# Engineering a nanobody against a Tumebacillus NYN domain-containing protein

The nanobody covers a mixed surface on its target, an NYN domain-containing protein from Tumebacillus. Helix and strand residues form a largely hydrophobic patch with an arginine at its edge, and a neighbouring loop combines acidic and nonpolar side chains.

Target sequence: MPRRVIHFQKGRSHEELWNALRDQFQQEYRLVSIDRKGIDSKPQEDAETVVHILEELQWPDAVLIAHGEDCRFARDLAMLAPQRVSALFLVDAPDDVTVQSTRHPFLHVTTADSGRQDPFVLENSALLPEVFHAFCTLRLRG

Starting nanobody: DVQLQASGGGSVQAGGSLRLSCVASQNVLDFDAVGWYRQVPGSQRERVALILFTVPEYAGSVEGRFTISRDNAKNSIYLQMNNLKPEDSAVYYCRADRYGSYWGQGTQVTVSS

Backbone model:
Amino acid sequence: MPRRVIHFQKGRSHEELWNALRDQFQQEYRLVSIDRKGIDSKPQEDAETVVHILEELQWPDAVLIAHGEDCRFARDLAMLAPQRVSALFLVDAPDDVTVQSTRHPFLHVTTADSGRQDPFVLENSALLPEVFHAFCTLRLRG
Amino acid sequence: DVQLQASGGGSVQAGGSLRLSCVASQNVLDFDAVGWYRQVPGSQRERVALILFTVPEYAGSVEGRFTISRDNAKNSIYLQMNNLKPEDSAVYYCRADRYGSYWGQGTQVTVSS
């Protein structure tokens, strides 16, 4: 069964990157991108909206992919609806976005696009789908 | 806690090779990332190579010349450095990450003309 994945995007940002996940691993993942332009900024209402989307898809849960400030949405969803989130893959999250307390499997990836001088930085963001696949394979059950 | 011990540095002429080793106190597959960094006095440490899960990435200045690898049976991380240049002279540090960063002690590499 394909792994269920939700990518939070603003407009069409990072859409081409994560479409590569479908192309490179097409039998492994079922990816849905949610455009946050249409989602209310209140965390409780945002979580209810995503839960309704999961219900329409008939998905019990999903792995969440988020970039930048959208990582805050992913964390908030994991706190408000923890049974709907199987793992968090967070790219360039703000320093104040912490997810350890949610008890979900997670990975924080810092890329060169963040502008941070973190010595552990992924320089080639085109590798993110391959890193995501490795994370799912090595850290997640099925 | 996590301990990393780096070794294998030394002096070599330009064009030569060295292999750095870093022994971890636990299984290297337990880390999300492992890597090698280097530092010249007066500068910040710079990334040389890393493995994020199974995905390797190299600094542009060493790509094609250096190879990072790991050996789970020996709890070790390696950096094979070929075609060394004087610019590669630095103190080399290994690093491992899981919910935090752990650093090895440095090993000096000196490449002479």
């Amino acid at each position: 069964m394909p792994r269920r994945v939700i990518h939070f995007q603003k407009g069409r940002s990072h859409e081409e990157l994560w479409n590569a996940l479908r192309d490179q691993f097409q039998q492994e993942y079922r990816l849905v991108s949610i455009d946050r332009k249409g989602i209310d900024s209140k965390p409780q209402e945002d979580a209810e909206t995503v839960v309704h989307i999961l219900e329409e898809l008939q998905w019990p849960d999903a792995v969440l992919i988020a970039h930048g400030e959208d990582c805050r949405f992913a964390r908030d969803l994991a706190m408000l609806a923890p049974q709907r989130v199987s793992a968090l893959f967070l790219v360039d999250a703000p320093d104040d976005v912490t997810v350890q307390s949610t008890r979900h499997p997670f990975l924080h990836v810092t890329t060169a696009d963040s502008g941070r001088q973190d010595p552990f930085v992924l320089e080639n963001s085109a590798l993110l789908p391959e890193v995501f696949h490795a994370f799912c394979t090595l850290r997640l059950r099925g | 806690d996590v301990q990393l011990q780096a070794s294998g540095g030394g002096s070599v002429q330009a064009g030569g090779s060295l292999r750095l080793s870093c022994v971890a106190s636990q299984n290297v597959l337990d880390f999300d990332a492992v890597g090698w960094y280097r530092q010249v006095p007066g500068s910040q440490r710079e990334r040389v190579a890393l493995i994020l899960f199974t995905v390797p990435e190299y600094a542009g200045s060493v790509e094609g010349r250096f190879t990072i690898s790991r050996d789970n049976a020996k709890n070790s991380i390696y950096l094979q450095m070929n075609n060394l240049k004087p610019e590669d002279s630095a103190v080399y540090y290994c690093r491992a990450d899981r919910y935090g960063s752990y650093w090895g002690q440095g090993t000096q590499v000196t490449v002479s003309s």

Residues are numbered sequentially along each chain, not by an antibody scheme. All structures and outcomes here come from computation rather than experiment.

At the start, binder F53 in CDR2 lies on the hydrophobic patch, and binder D32 in CDR1 forms a salt bridge with target R139. Binder R95 in CDR3 pairs with target D118, while several binder side chains gather around target F120 in the same loop. Each trial makes substitutions in the parent, the best binder so far.

## Trial 1: R98Y

Checked in silico, R98Y looks like a downgrade. Binder R98 in CDR3 sits near target R139, so removing its positive charge might be expected to relieve repulsion. The tyrosine variant has no reliable pose, however, and the loss goes unexplained.

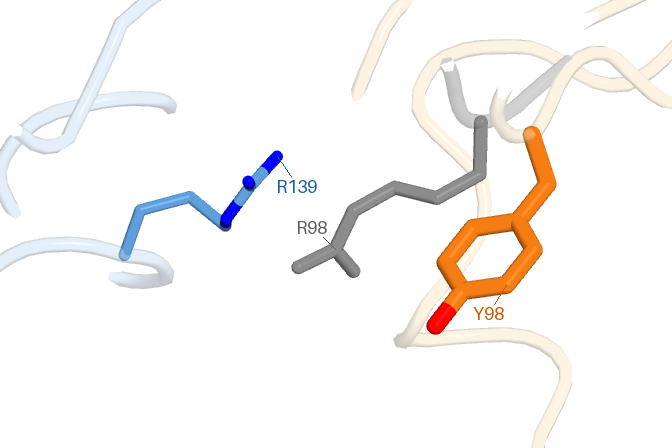
R98Y beside target R139, with the old side chain gray, the new one orange and the target residue blue. In every panel, a dashed line is a polar contact in that particular model; the text counts only contacts that most of the models share.

## Trial 2: A33N

A33N seems to diminish predicted affinity sharply. Binder A33 in CDR1 rests against target F120. Asparagine is larger and polar, and may fit poorly beside that ring, although the variant's placement is uncertain.

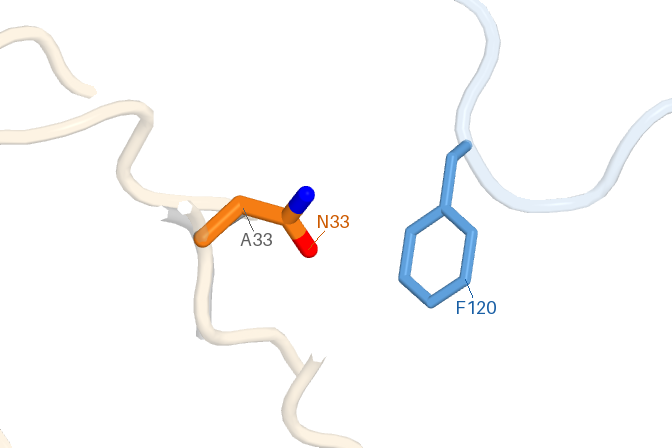
A33N with target F120.

## Trial 3: F53H

Within the binder, F53H greatly decreases predicted affinity. The parent's phenylalanine touches target L107, A134, F135, L138 and R139, bridging strand and helix. No dependable pose emerges for histidine, whose smaller, more polar ring probably suits this patch less well.

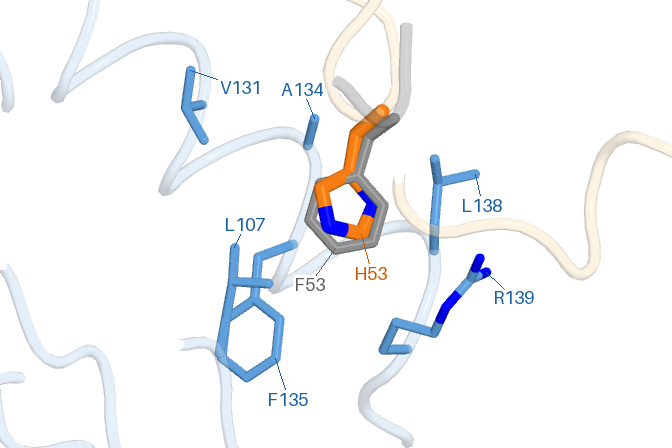
F53H among target L107, V131, A134, F135, L138 and R139.

## Trial 4: D97S

Carrying D97S, the nanobody is predicted to bind worse than the parent. Both aspartate and serine at this CDR3 position lie against target F120, so the contacts do not explain the difference.

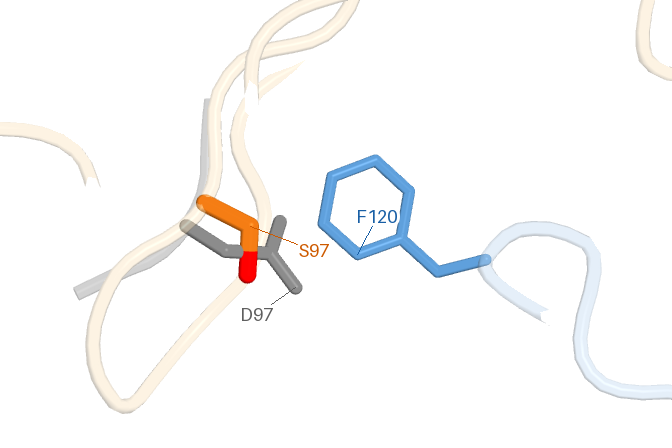
D97S next to target F120.

## Trial 5: F53G

In silico, F53G looks like a major downgrade. Glycine removes the whole side chain that covers the target's hydrophobic patch, and the variant cannot be placed with confidence. Together with F53H, this suggests a need for nonpolar bulk here.

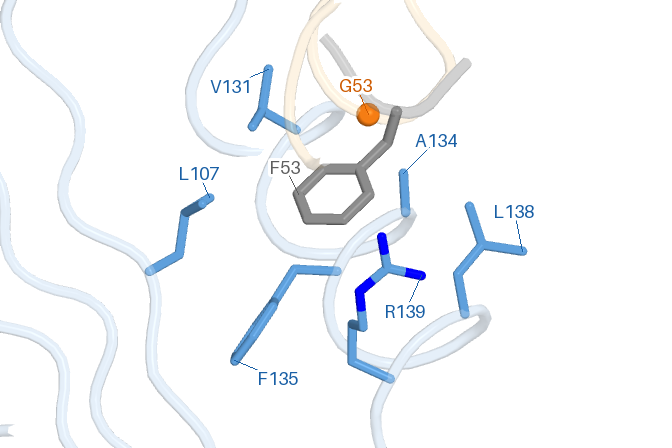
F53G laid onto the parent's pose, with target L107, V131, A134, F135, L138 and R139.

## Trial 6: D97M and Y99H

Together, D97M and Y99H seem to enhance predicted affinity, and both enter the new parent. In CDR3, binder M97 meets target V121 where aspartate met target F120, while binder H99 keeps the tyrosine's contact with target F106. Binder L50 also gains target V121, and binder R98 settles against target R139. Binder A33 and R47 lose target F120 and E123, respectively.

Flexible, nonpolar methionine is a plausible partner for valine, but neither substitution is tested alone, so the credit belongs to the pair.

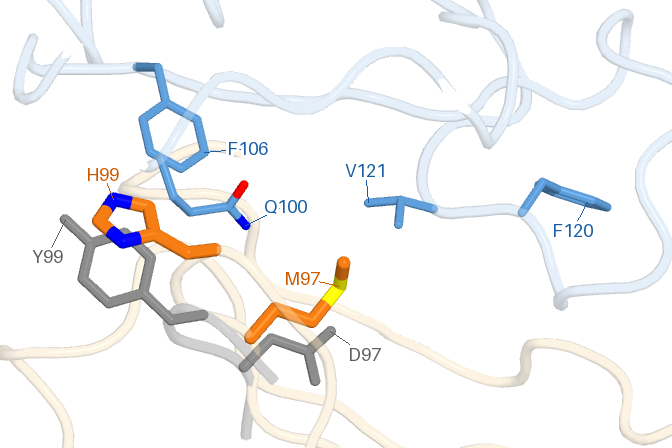
D97M and Y99H with target Q100, F106, F120 and V121.

## Trial 7: R95P

The R95P change does not appreciably alter predicted affinity, and the parent keeps arginine. Binder R95 forms a salt bridge with target D118 and a hydrogen bond to the backbone of target P119. Proline gives up both and leans on target F120. Binder L50 and M97 also leave target V121, and binder R98 no longer rests on target R139.

New contacts may compensate: the backbones of binder L29 and D30 hydrogen-bond to target R139, and binder A33 returns to target F120.

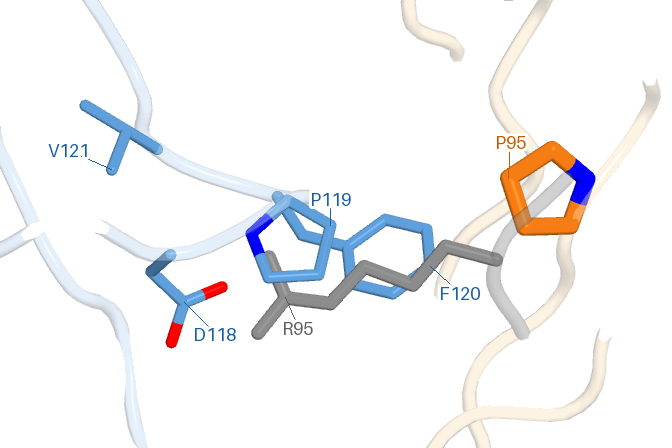
R95P alongside target D118, P119, F120 and V121.

## Trial 8: D32Y and L50M

With D32Y and L50M, the nanobody is expected to bind far worse than the parent. Binder D32 touches target L107 and pairs with target R139, while binder L50 in CDR2 meets target V121. Tyrosine cannot preserve the salt bridge, a plausible cost, but the variant has no trustworthy pose and either substitution could be responsible.

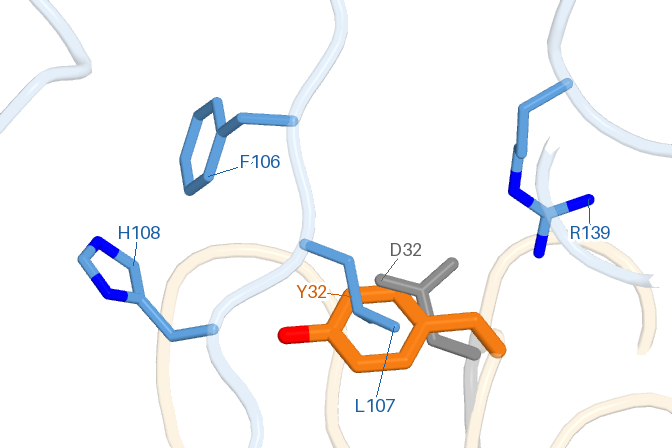
D32Y laid onto the parent's pose, with target F106, L107, H108 and R139.

## Trial 9: R98E

Assessed computationally, R98E looks like a large step down. Binder R98 rests against target R139 despite their like charges. Glutamate could in principle pair with that arginine, yet it only grazes target F120. Binder L50 and M97 lose target V121 as binder A33 and L52 pick up target F120, suggesting that the charge reversal unsettles the loop contacts without earning a salt bridge.

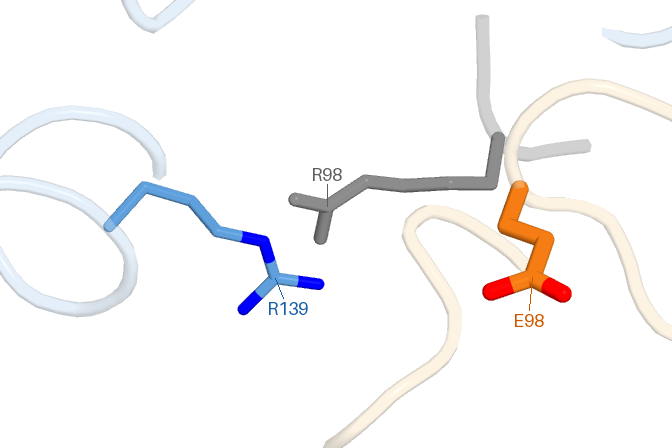
R98E with target R139.

## Trial 10: L52Y and F53A

L52Y with F53A seems to cut predicted affinity steeply. In CDR2, binder L52 touches target V121 and V131. Tyrosine keeps the latter, adds target V109 and L122, and hydrogen-bonds to the backbone of target T110. Binder A53, however, retains only target A134 from the phenylalanine's broad footprint, and binder L50 and M97 lose target V121.

The result agrees with the earlier losses at binder position 53, although the tyrosine may also contribute.

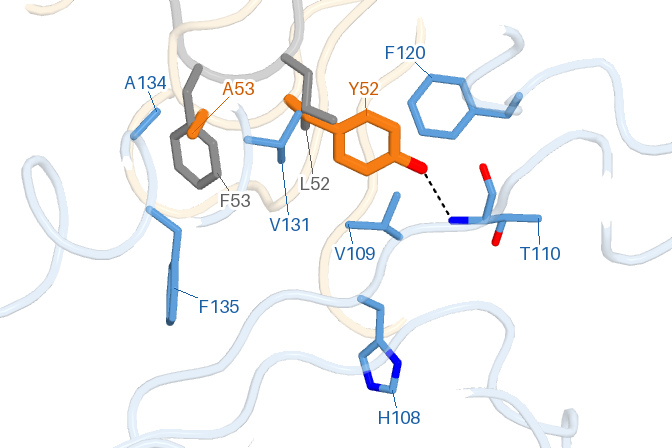
L52Y and F53A with target V109, T110, F120, V131, A134 and F135.

## Trial 11: D32Y and L52R

Within the binder, D32Y and L52R greatly decrease computed affinity. One removes the acidic partner of target R139, and the other puts a charge where leucine meets target V121 and V131. Both are chemically unpromising, but their effects cannot be separated and the pose is uncertain.

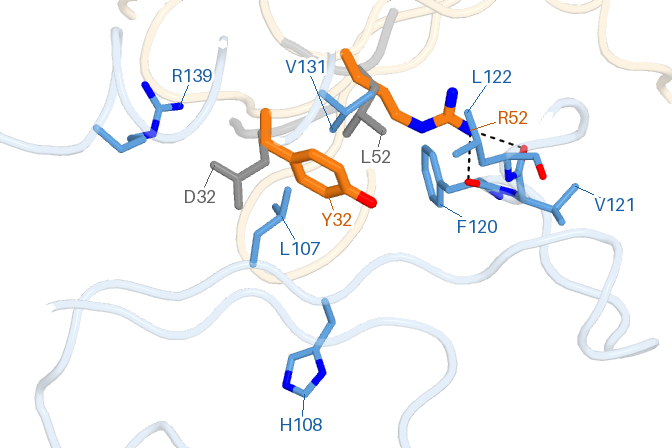
D32Y and L52R with target L107, F120, V121, L122, V131 and R139.

## Trial 12: R98I and H99F

Carrying R98I and H99F, the nanobody is predicted to bind much worse than the parent. Binder R98 and H99 lie against target R139 and F106, respectively. Making both hydrophobic yields no credible pose, so the source of the loss remains unclear.

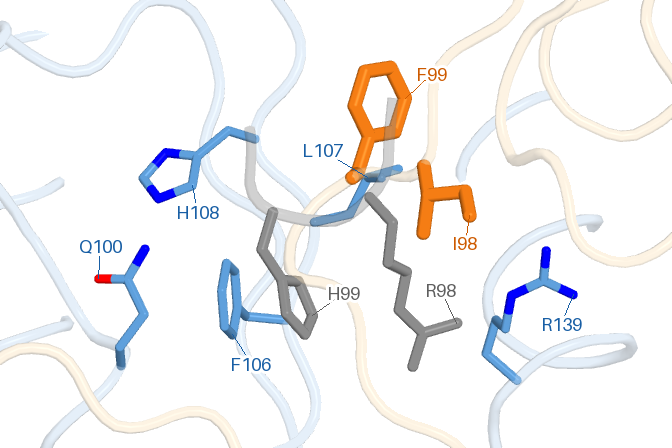
R98I and H99F with target Q100, F106, L107, H108 and R139.

## Trial 13: F31L

Checked in silico, F31L looks like a severe downgrade. Binder F31 hydrogen-bonds to target R139 through its backbone, which leucine could also do. The ring may instead support the shape of CDR1, although the variant offers no reliable structure to confirm this.

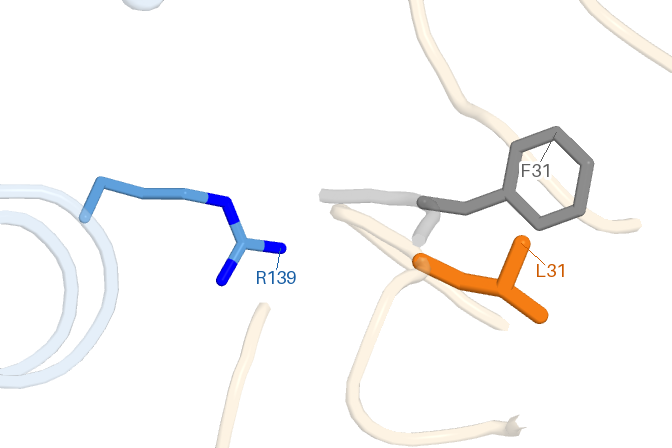
F31L with target R139.

## Trial 14: R98N

R98N seems to diminish modelled affinity. Unlike arginine, which rests on target R139, asparagine finds no lasting target contact. Binder R95 loses its salt bridge to target D118, and binder L50 and M97 leave target V121 as contacts gather on target F120. With tyrosine and glutamate also faring worse, arginine may help position CDR3.

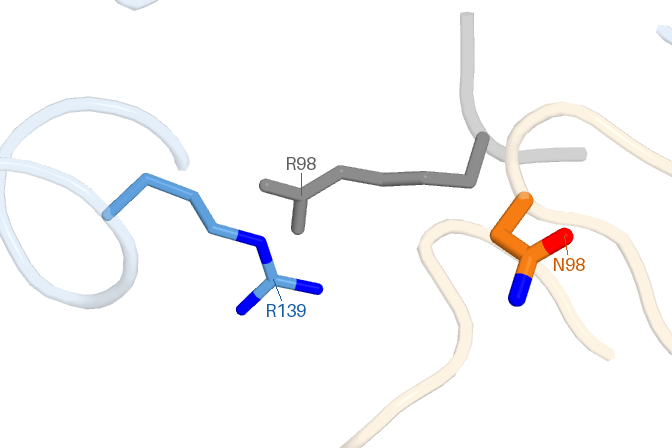
R98N with target R139.

## Trial 15: L50I

The L50I change increases predicted affinity and is carried forward. Leucine and isoleucine both touch target V121, so no new partner accounts for the gain. Isoleucine branches closer to the backbone and may simply fit the valine better.

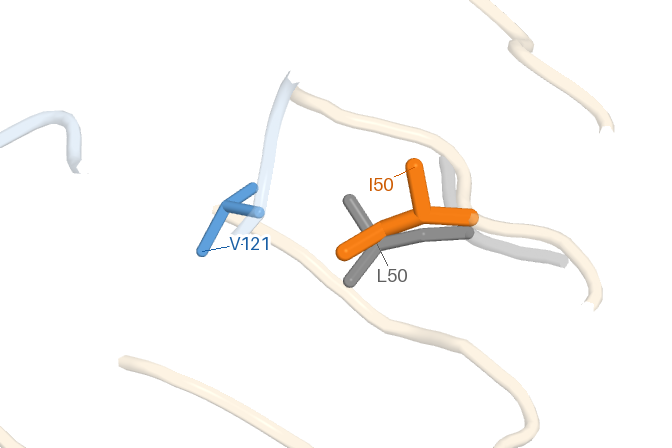
L50I beside target V121.

## Trial 16: L52F

With L52F, the nanobody is expected to bind far worse than the parent. Binder L52 now touches only target V131, and phenylalanine adds target F120 and L122. Yet binder Y37 loses its hydrogen bond to the backbone of target F120, binder R47 leaves that residue, and binder I50 leaves target V121. The larger ring appears to gain contacts at its neighbours' expense.

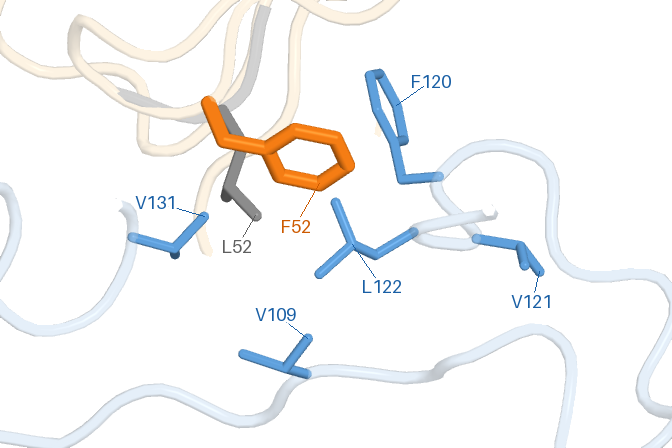
L52F among target V109, F120, V121, L122 and V131.

## Trial 17: P56I

In silico, P56I looks like an upgrade, and it joins the parent. Neither proline nor isoleucine at this CDR2 position touches the target consistently, although the backbone of binder D30 gains a hydrogen bond to target R139. The benefit is probably indirect, perhaps from freeing the backbone between binder V55 and E57, which both contact the target.

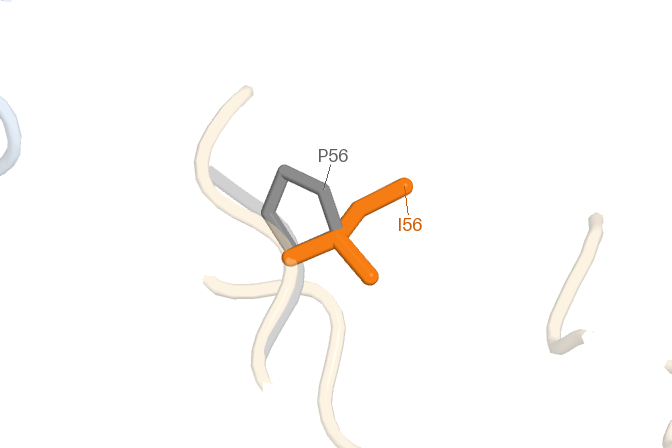
P56I, with no target residue near enough to be drawn.

## Trial 18: R95N

R95N seems to weaken predicted affinity greatly. Asparagine touches target F120 in place of the arginine's bonds to target D118 and P119. Binder I50 and M97 lose target V121, and the contacts of binder Y37 and R47 shift. Proline gives up the same bonds without a clear penalty in an earlier parent, so their loss is not a full explanation. Asparagine may lack the compensation that proline brings.

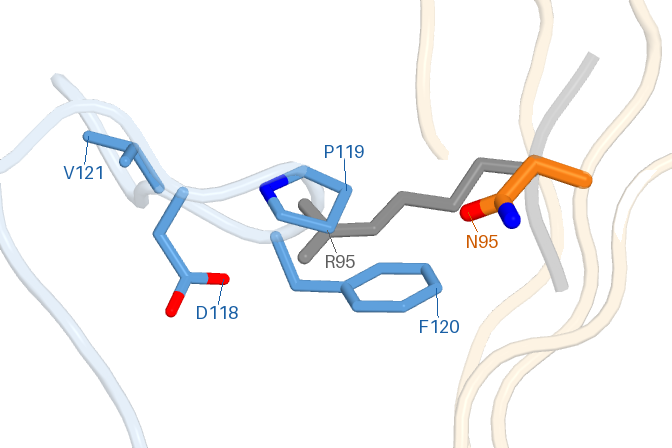
R95N alongside target D118, P119, F120 and V121.

## The resulting design

The best design carries L50I, P56I, D97M and Y99H, and is predicted to bind far better than the starting nanobody, with a confidently modelled interface.

Final sequence: DVQLQASGGGSVQAGGSLRLSCVASQNVLDFDAVGWYRQVPGSQRERVAIILFTVIEYAGSVEGRFTISRDNAKNSIYLQMNNLKPEDSAVYYCRAMRHGSYWGQGTQVTVSS

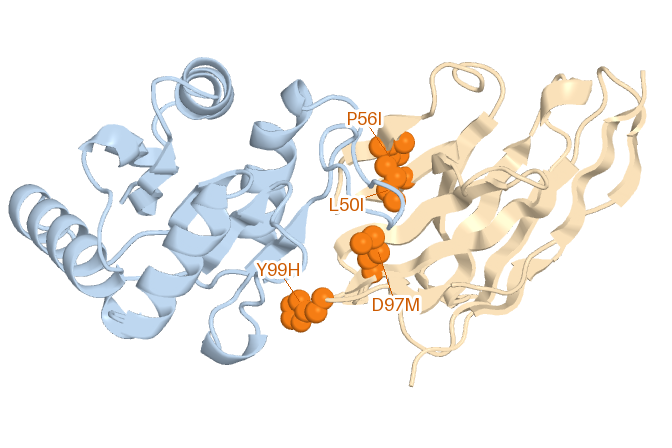
The whole final complex, with the target pale blue, the binder pale orange and the substituted side chains as orange spheres.

## What this target wants from a binder

On the hydrophobic patch, the predictions favor a large nonpolar ring at binder position 53 and a more modest leucine at 52. Target R139 is held by acidic binder D32 and the CDR1 backbone. Binder F31 and R98 are both preferred over their tested replacements, even though the arginine sits beside a like charge.

Along the target loop, the predictions favor nonpolar binder I50 and M97 against target V121, with M97 supported only in combination with binder H99. Binder Y37, R47, E57 and R95 supply hydrogen bonds and salt bridges around them, and binder I56 appears to help indirectly.

The changes to avoid in the binder are small or polar residues at 53, asparagine at 33 or 95, serine at 97 and aromatic bulk at 52. Tyrosine at 32 and arginine at 52 are also suspect, though tested only alongside another substitution.